Q: What is the target?

A: A helix-turn-helix domain-containing protein from Salmonella enterica. Its site combines a helical stretch with neighbouring loops, mixing hydrophobic and charged side chains.

Q: The target's sequence is MESLGVRLKKIRKQKGFTQVGLGKLVGVSGVSVGYWEKDINVPGSMVLSKLAKVLGTTDSYLLHGIKQTYDVKNVRVGNEIPLLSWDEAISFLNIIGGDTAMVNHKETITTFIEVKEGDFAVRMPDDTMLNPSGAGASIPIGSTVILRPGEHYDNGSIVAVIVPDPLYKKPSLTIKKLVIDGQNIYLTPLNPRYSSSPLTSDCKIVAVAKGVQYSL

The starting minibinder, 68 residues long, is SELERQTDAAEREARRLVRQVRRMRRSGKSSPAAISEAKDILGDAVKRYARLERQLGEQLAEEHRQNQ

Predicted complex (target, then binder):
């Protein structure tokens, strides 16, 4: 079970604060923040409220890991992650390597699945992953794809891959199913109208797709 | 071309800013406000680079089509 200290450290790093920096914002020393993150002690209620405000979360989440739930009285709010345009995602992965804490993201999207620090979203730009079979995963054009850098992948994973383009100076980004067949590794579209391609040594798997969501 | 030079310069600036933000986060000597400003500047630089890369790709594709 995740502790207050683990949650605090995670959100602090996500927001780009040092322990000293966060301490200054809430009126304590960086040492005090360090003690909380090591679960040595717990912030008092007034400091906890300031922490929640500064970090964009709630007292309940920090203290107990309880996200606000709603039914009749409260609306459940999903996690927020950056939403990047396709071109921004390419440049972001190439330049920064997927560390979302390195920039302040101006556009975000709410997810209905749990996300981790470093997750980001893109809109699917084509129908190459639209699976007409009704069995297994399908990623319609325009849907939101939740991508996780640094995640373990294996045969059958849906992955984001940076593919070099020697004709143009610019690398491209693709989302495909990873198929491992003996010694051969393929990037396979879920849409049978499109052909598989080999995963070459020039390609770089940069993230694993963890979920897909969309509005009608 | 000029677009190629602009794109290369934008990439170099974005990578310089990555190093700057990493250094500021690591040192602990920069205020949260200064770090936040640096992260905004880096984000804008990555967006500018991405826009220039798209424009360059479009230019090269057009030149290729015209040489057919």
């Amino acid at each position: 079970m995740e502790s207050l200290g683990v949650r605090l450290k995670k959100i602090r790093k996500q927001k780009g604060f040092t322990q000293v920096g966060l301490g200054k914002l809430v009126g304590v020393s960086g040492v005090s923040v360090g003690y909380w993150e090591k679960d040595i002690n717990v912030p008092g209620s007034m400091v906890l409220s300031k922490l929640a405000k500064v970090l964009g979360t709630t007292d309940s989440y920090l203290l107990h890991g309880i996200k606000q739930t709603y039914d009749v009285k409260n609306v459940r709010v999903g996690n927020e992650i950056p939403l990047l345009s396709w071109d921004e995602a390419i440049s972001f992965l190439n330049i920064i390597g997927g560390d979302t804490a390195m920039v302040n993201h101006k556009e975000t999207i709410t997810t209905f699945i749990e996300v981790k620090e470093g997750d980001f979203a893109v809109r699917m730009p084509d129908d190459t992953m639209l699976n007409p079979s009704g069995a297994g995963a399908s990623i319609p054009i325009g849907s939101t794809v939740i991508l996780r850098p640094g995640e373990h992948y294996d045969n059958g994973s849906i992955v984001a891959v940076i593919v070099p383009d020697p004709l143009y100076k610019k690398p491209s980004l693709t989302i495909k199913k990873l198929v491992i067949d003996g010694q051969n590794i393929y990037l396979t579209p879920l849409n049978p109208r499109y052909s598989s391609s080999p995963l070459t040594s020039d390609c770089k798997i940069v993230a694993v797709a963890k979920g897909v969501q969309y509005s009608l | 071309s000029e677009l190629e030079r602009q794109t290369d310069a934008a990439e170099r600036e974005a990578r310089r800013l990555v190093r700057q933000v990493r250094r500021m986060r690591r040192s602990g000597k920069s205020s949260p406000a200064a770090i936040s400003e640096a992260k905004d500047i880096l984000g804008d630089a990555v967006k500018r680079y991405a826009r220039l890369e798209r424009q360059l790709g479009e230019q090269l594709a057009e030149e290729h089509r015209q040489n057919q």

How do they meet?

A: The binder lays two helices across the target's Asp87 to Asn104 region and reaches its Tyr168 and Lys169. Every structure and binding change here is a computational prediction, not an observation. Each mutant is compared with the template, the best binder so far.

Q: Do Val18Met and Arg22Pro together help or harm binding?

A: They harm predicted binding severely. Met18 sits closer than valine to the target's Ile95, Ile96 and Met102, and Pro22 keeps arginine's contact with Met102. The contacts don't explain the loss, but proline lacks the backbone hydrogen a helix needs and may distort the first helix.

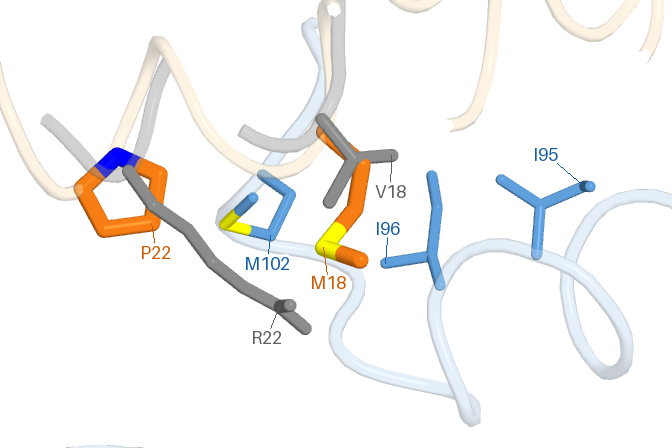
Val18Met and Arg22Pro beside Ile95, Ile96 and Met102, with old side chains gray, new ones orange and target residues blue. Only one of the repeated predictions is pictured each time, with dashes for its possible hydrogen bonds; the text counts only contacts that most of the models share.

Q: Is Lys47Val tolerated without loss of affinity?

A: Yes, predicted affinity is about unchanged. Either side chain, on the second helix, rests against the target's Glu88, so the positive charge seems dispensable in this template.

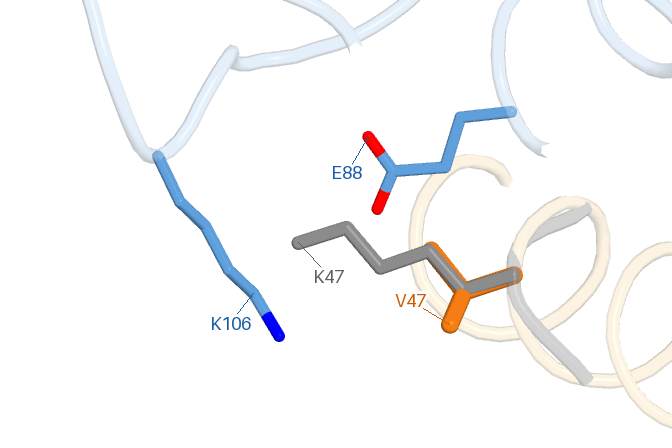
Lys47Val with the target's Glu88 and Lys106.

Q: Imagine the template with only Pro32Thr. How would affinity compare?

A: It is predicted to be comparable. Neither residue, early in the second helix, makes lasting contact with the target.

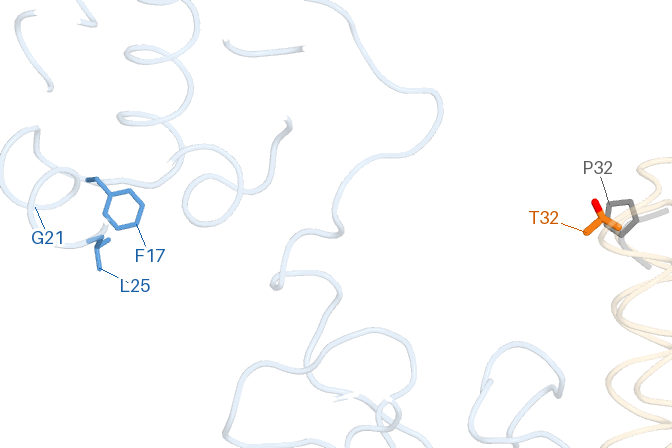
Pro32Thr with the target's Phe17, Gly21 and Leu25.

Q: Do Ala14Gly and Ala61Leu strengthen or weaken the complex?

A: Neither, in the model. Position 14 still only grazes the target's Ile95, and Leu61 lies against Tyr168 as alanine does. The binder's Arg15 gains a hydrogen bond to the target's Asn94 backbone, and Val18 settles against Ile95 and Ile96, without net benefit.

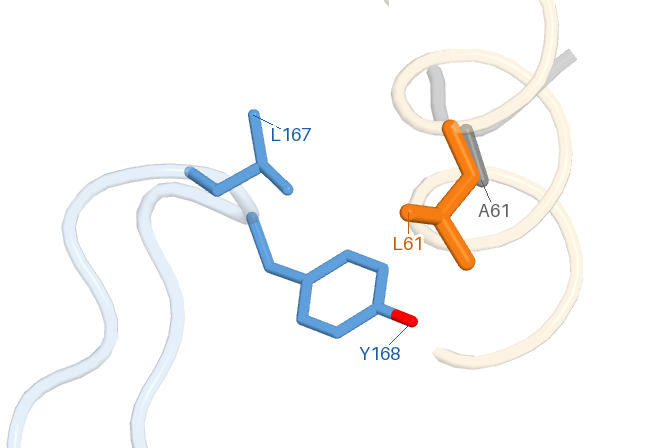
Ala61Leu with the target's Leu167 and Tyr168.

Q: Tell me plainly whether Ala14Ile with Arg15Asp helps or harms.

A: It harms predicted binding greatly, and no reliable bound arrangement emerges. In the template's first helix, Arg15 hydrogen-bonds to the target's Asn94 and covers Ile95. Short, acidic aspartate may do neither, or isoleucine may crowd Ile95; the two effects can't be separated.

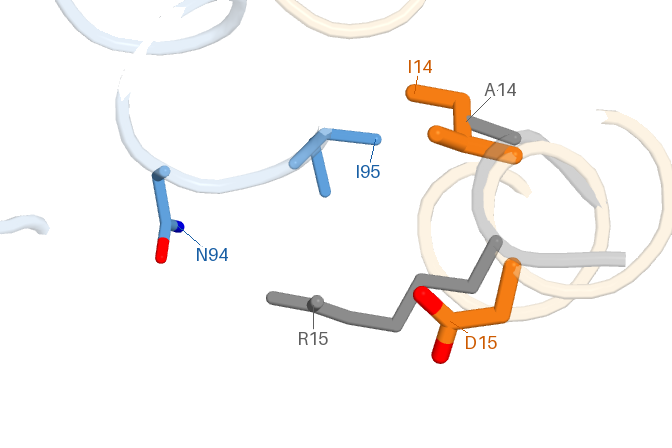
Ala14Ile and Arg15Asp, overlaid on the template's pose, near the target's Asn94 and Ile95.

Q: Are Asp8Gln and Gly28Thr tolerated?

A: Yes, with computed affinity much the same. Neutral Gln8 gives up the salt bridge to the target's Lys169, suggesting that this pairing contributes little. Position 28, in the binder's loop, stays clear of the target.

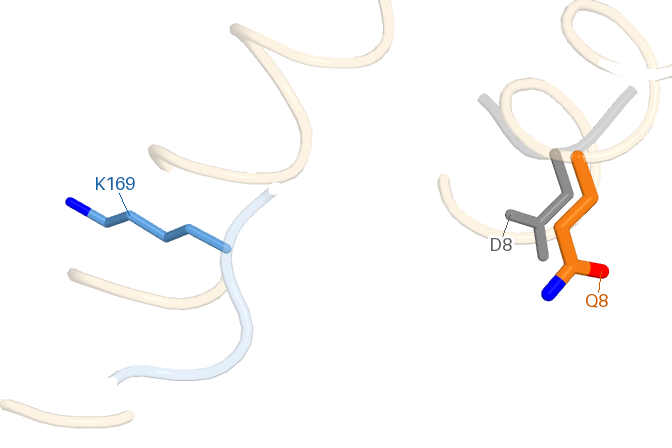
Asp8Gln with the target's Lys169.

Q: How would a version with Ser36Asp and Gly43Ser compare?

A: Its predicted affinity is lower. Asp36 keeps the backbone hydrogen bond to the target's Asn104 but loses serine's side-chain one. Ser43 meets Val103 and bonds to the Asn104 backbone, while the binder's Arg25 gains contact with Ala101. The new charge, or a polar hydroxyl beside hydrophobic Val103, could be responsible.

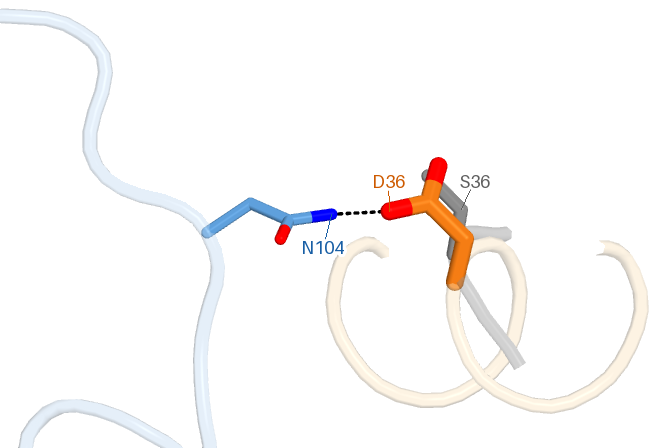
Ser36Asp with the target's Asn104.

Q: Do Val18Leu and Gly57Ser strengthen or weaken the complex?

A: Neither, by prediction. Leu18 fits more closely against the target's Ile96 and Met102, and Ser57 meets Lys170, where glycine only skims Tyr168. The binder's Arg15 and Tyr49 gain hydrogen bonds to Asn94, while Ala50 leaves Asp87. Position 18 apparently has room, which adds to the suspicion of proline in the earlier pair.

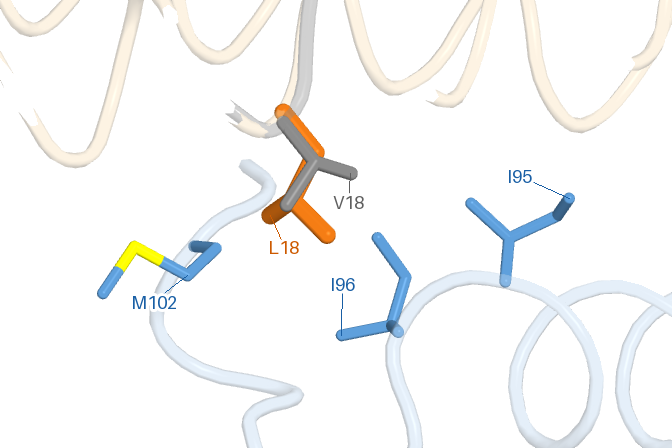
Val18Leu, with the template overlaid on the mutant's pose, near the target's Ile95, Ile96 and Met102.

Q: Do Arg25Lys and Pro32Ala help or harm?

A: Neither, really, in the model. Lys25 loses arginine's salt bridge to the target's Asp99 and only brushes Ala101 and Met102, while position 32 remains uninvolved. This charge pair also looks expendable.

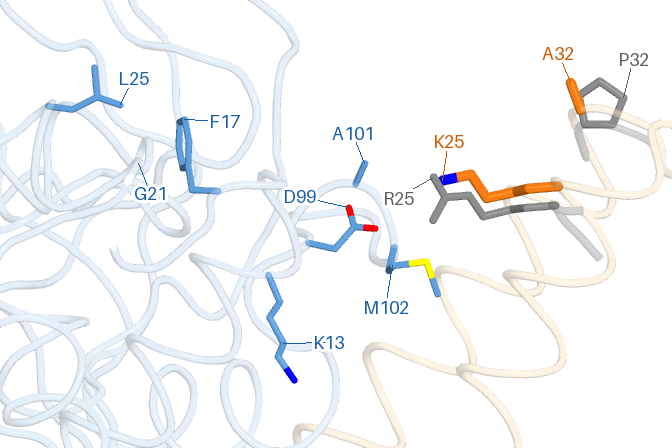
Arg25Lys and Pro32Ala with the target's Lys13, Phe17, Gly21, Leu25, Asp99, Ala101 and Met102.

Q: Are Asp40Leu and Val46Met tolerated without loss of affinity?

A: No, much of the predicted affinity is lost. Leu40 still touches the target's Asn104 but cannot hydrogen-bond as aspartate does. Met46 extends beyond Ser91 to Phe92 and Ile95. The binder's Val18 gains Ile96, but Leu42 loses it and Ala61 leaves Tyr168. The missing bond may be costly, or long methionine may shift the helix.

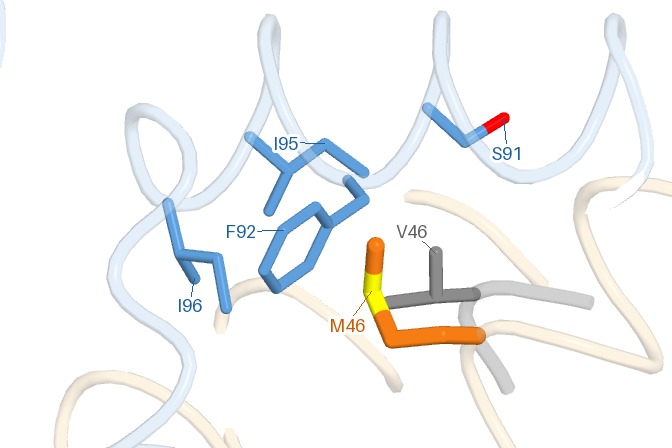
Val46Met with the target's Ser91, Phe92, Ile95 and Ile96.

Q: Imagine Arg22Glu combined with Glu53Arg. How would affinity compare?

A: Roughly unchanged, by prediction. Glu22 still lies against the target's Met102, so the carbon stem probably matters more than the charge. Where Glu53 only skirts Lys169 and Lys170, arginine hydrogen-bonds to the Pro171 backbone, and the binder's Asp8 pairs with Lys170, with no overall gain.

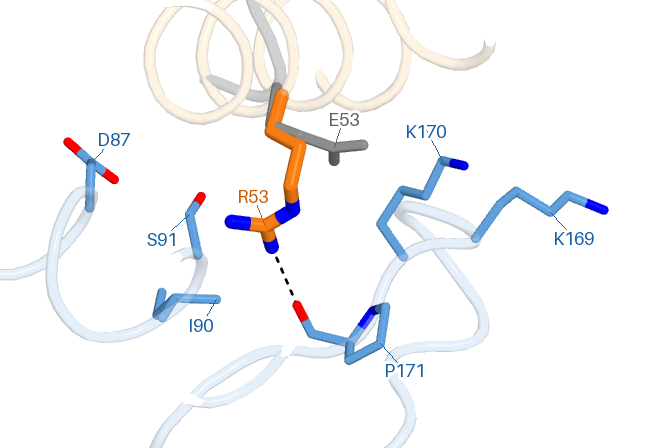
Glu53Arg with the target's Asp87, Ile90, Ser91, Lys169, Lys170 and Pro171.

Q: Do Ile35Arg and Tyr49Val strengthen or weaken the complex?

A: They strengthen the modelled complex, and this mutant becomes the template. Position 35 has no lasting target contact either way. Val49 keeps tyrosine's contact with the target's Ile95 but withdraws from Ser91, which now hydrogen-bonds to the binder's Glu53 and Ala50 backbone. Removing the ring may let the second helix sit closer, though neither substitution appears alone.

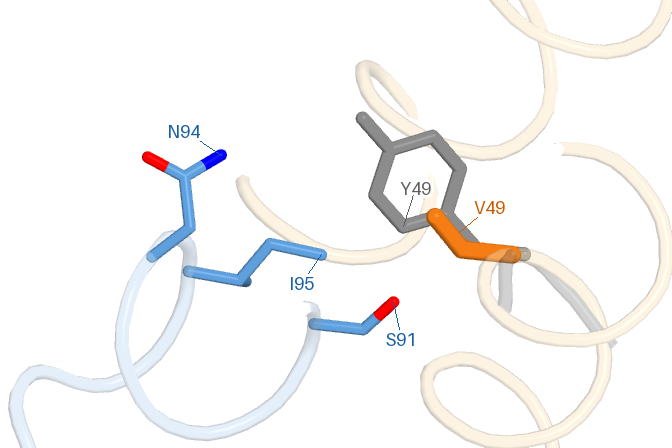
Tyr49Val with the target's Ser91, Asn94 and Ile95.

Q: Does Glu11Arg help or harm?

A: Neither, the model suggests. Glu11 hardly reaches the target's Asn94 and Ile95, whereas arginine hydrogen-bonds to the Lys169 backbone. The binder's Glu4 forms a salt bridge with Lys169 and Leu60 touches it, but Arg15 slips off Ile95, perhaps cancelling the gains.

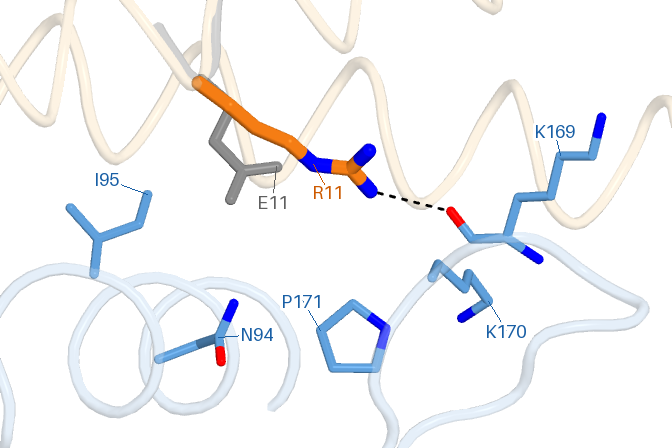
Glu11Arg with the target's Asn94, Ile95, Lys169, Lys170 and Pro171.

Q: Is Gly43Tyr tolerated without loss of affinity?

A: Yes, and predicted affinity even improves, making this the template. Glycine scarcely reaches the target's Val103, while tyrosine nestles against Phe92, Val103, His105 and Lys106. The ring probably fills vacant space and buries hydrophobic surface. The binder's Lys47 gains a salt bridge to Glu88 and contact with Phe92. Its Val46 gains Ile95 as Val49 lets go, and both Leu42 and Val46 leave Ile96.

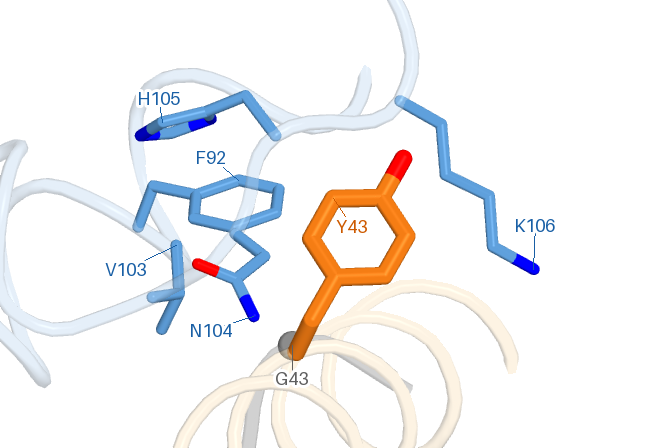
Gly43Tyr with the target's Phe92, Val103, Asn104, His105 and Lys106.

Q: How would a version differing only by Ser36Asn compare?

A: Expected affinity is comparable. The backbone hydrogen bond to the target's Asn104 survives and the side-chain one goes. Losing that bond therefore seems insufficient to explain the earlier Ser36Asp and Gly43Ser result.

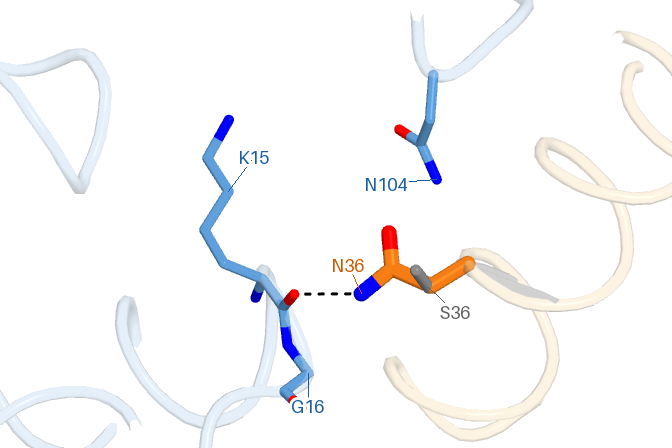
Ser36Asn, with the template overlaid on the mutant's pose, near the target's Lys15, Gly16 and Asn104.

Q: Do Val46Ile and Val49Leu strengthen or weaken the complex?

A: They are predicted to strengthen it, and both are kept. Ile46 retains valine's contacts with the target's Ser91, Phe92 and Ile95. Leu49 reaches Ile95, where valine only grazes Ser91. Slightly larger branched side chains plausibly fill this hydrophobic patch better, though the credit can't be divided.

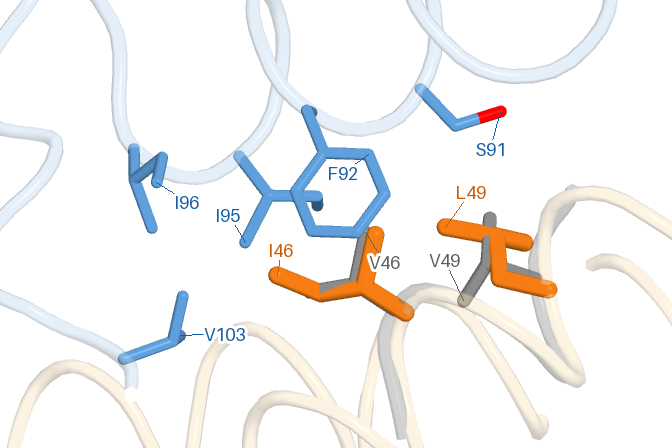
Val46Ile and Val49Leu with the target's Ser91, Phe92, Ile95, Ile96 and Val103.

Q: Which design is best overall?

A: That mutant, which carries Ile35Arg, Gly43Tyr, Val46Ile and Tyr49Leu relative to the start. It is predicted to bind far better, with a confidently modelled interface. Its sequence is SELERQTDAAEREARRLVRQVRRMRRSGKSSPAARSEAKDILYDAIKRLARLERQLGEQLAEEHRQNQ

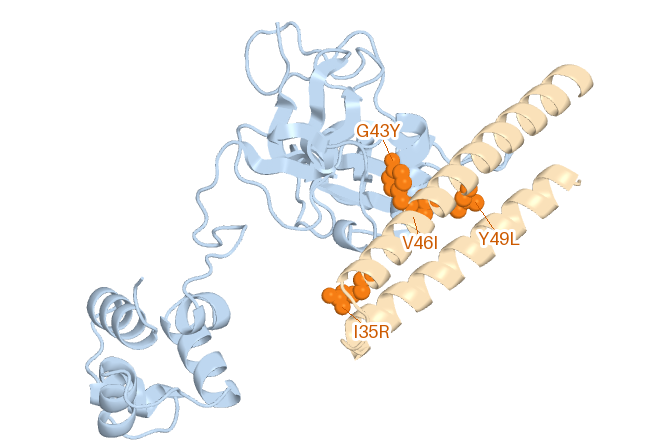
The final complex, with the target pale blue, the binder pale orange and side chains that differ from the start as orange spheres.

Q: What does this target want from a binder?

A: The predictions favor a well-filled hydrophobic face on the second helix: an aromatic ring at 43 against the target's Phe92 and Val103 to Lys106, and medium, branched side chains at 46 and 49 around Ile95. The binder's Val21, Lys39 and Leu42 cover Met102. Polar support comes from Arg15 bonding to the target's Asn94, Asp40 and the position 36 backbone to Asn104, and Glu53 to Ser91.

The salt bridges from positions 8 and 25 seem optional, and extra contacts around the target's Lys169 bring no predicted gain. The predictions argue against proline within the first helix, and against the pairs Ala14Ile with Arg15Asp, Asp40Leu with Val46Met, and Ser36Asp with Gly43Ser, although the responsible member of each remains uncertain.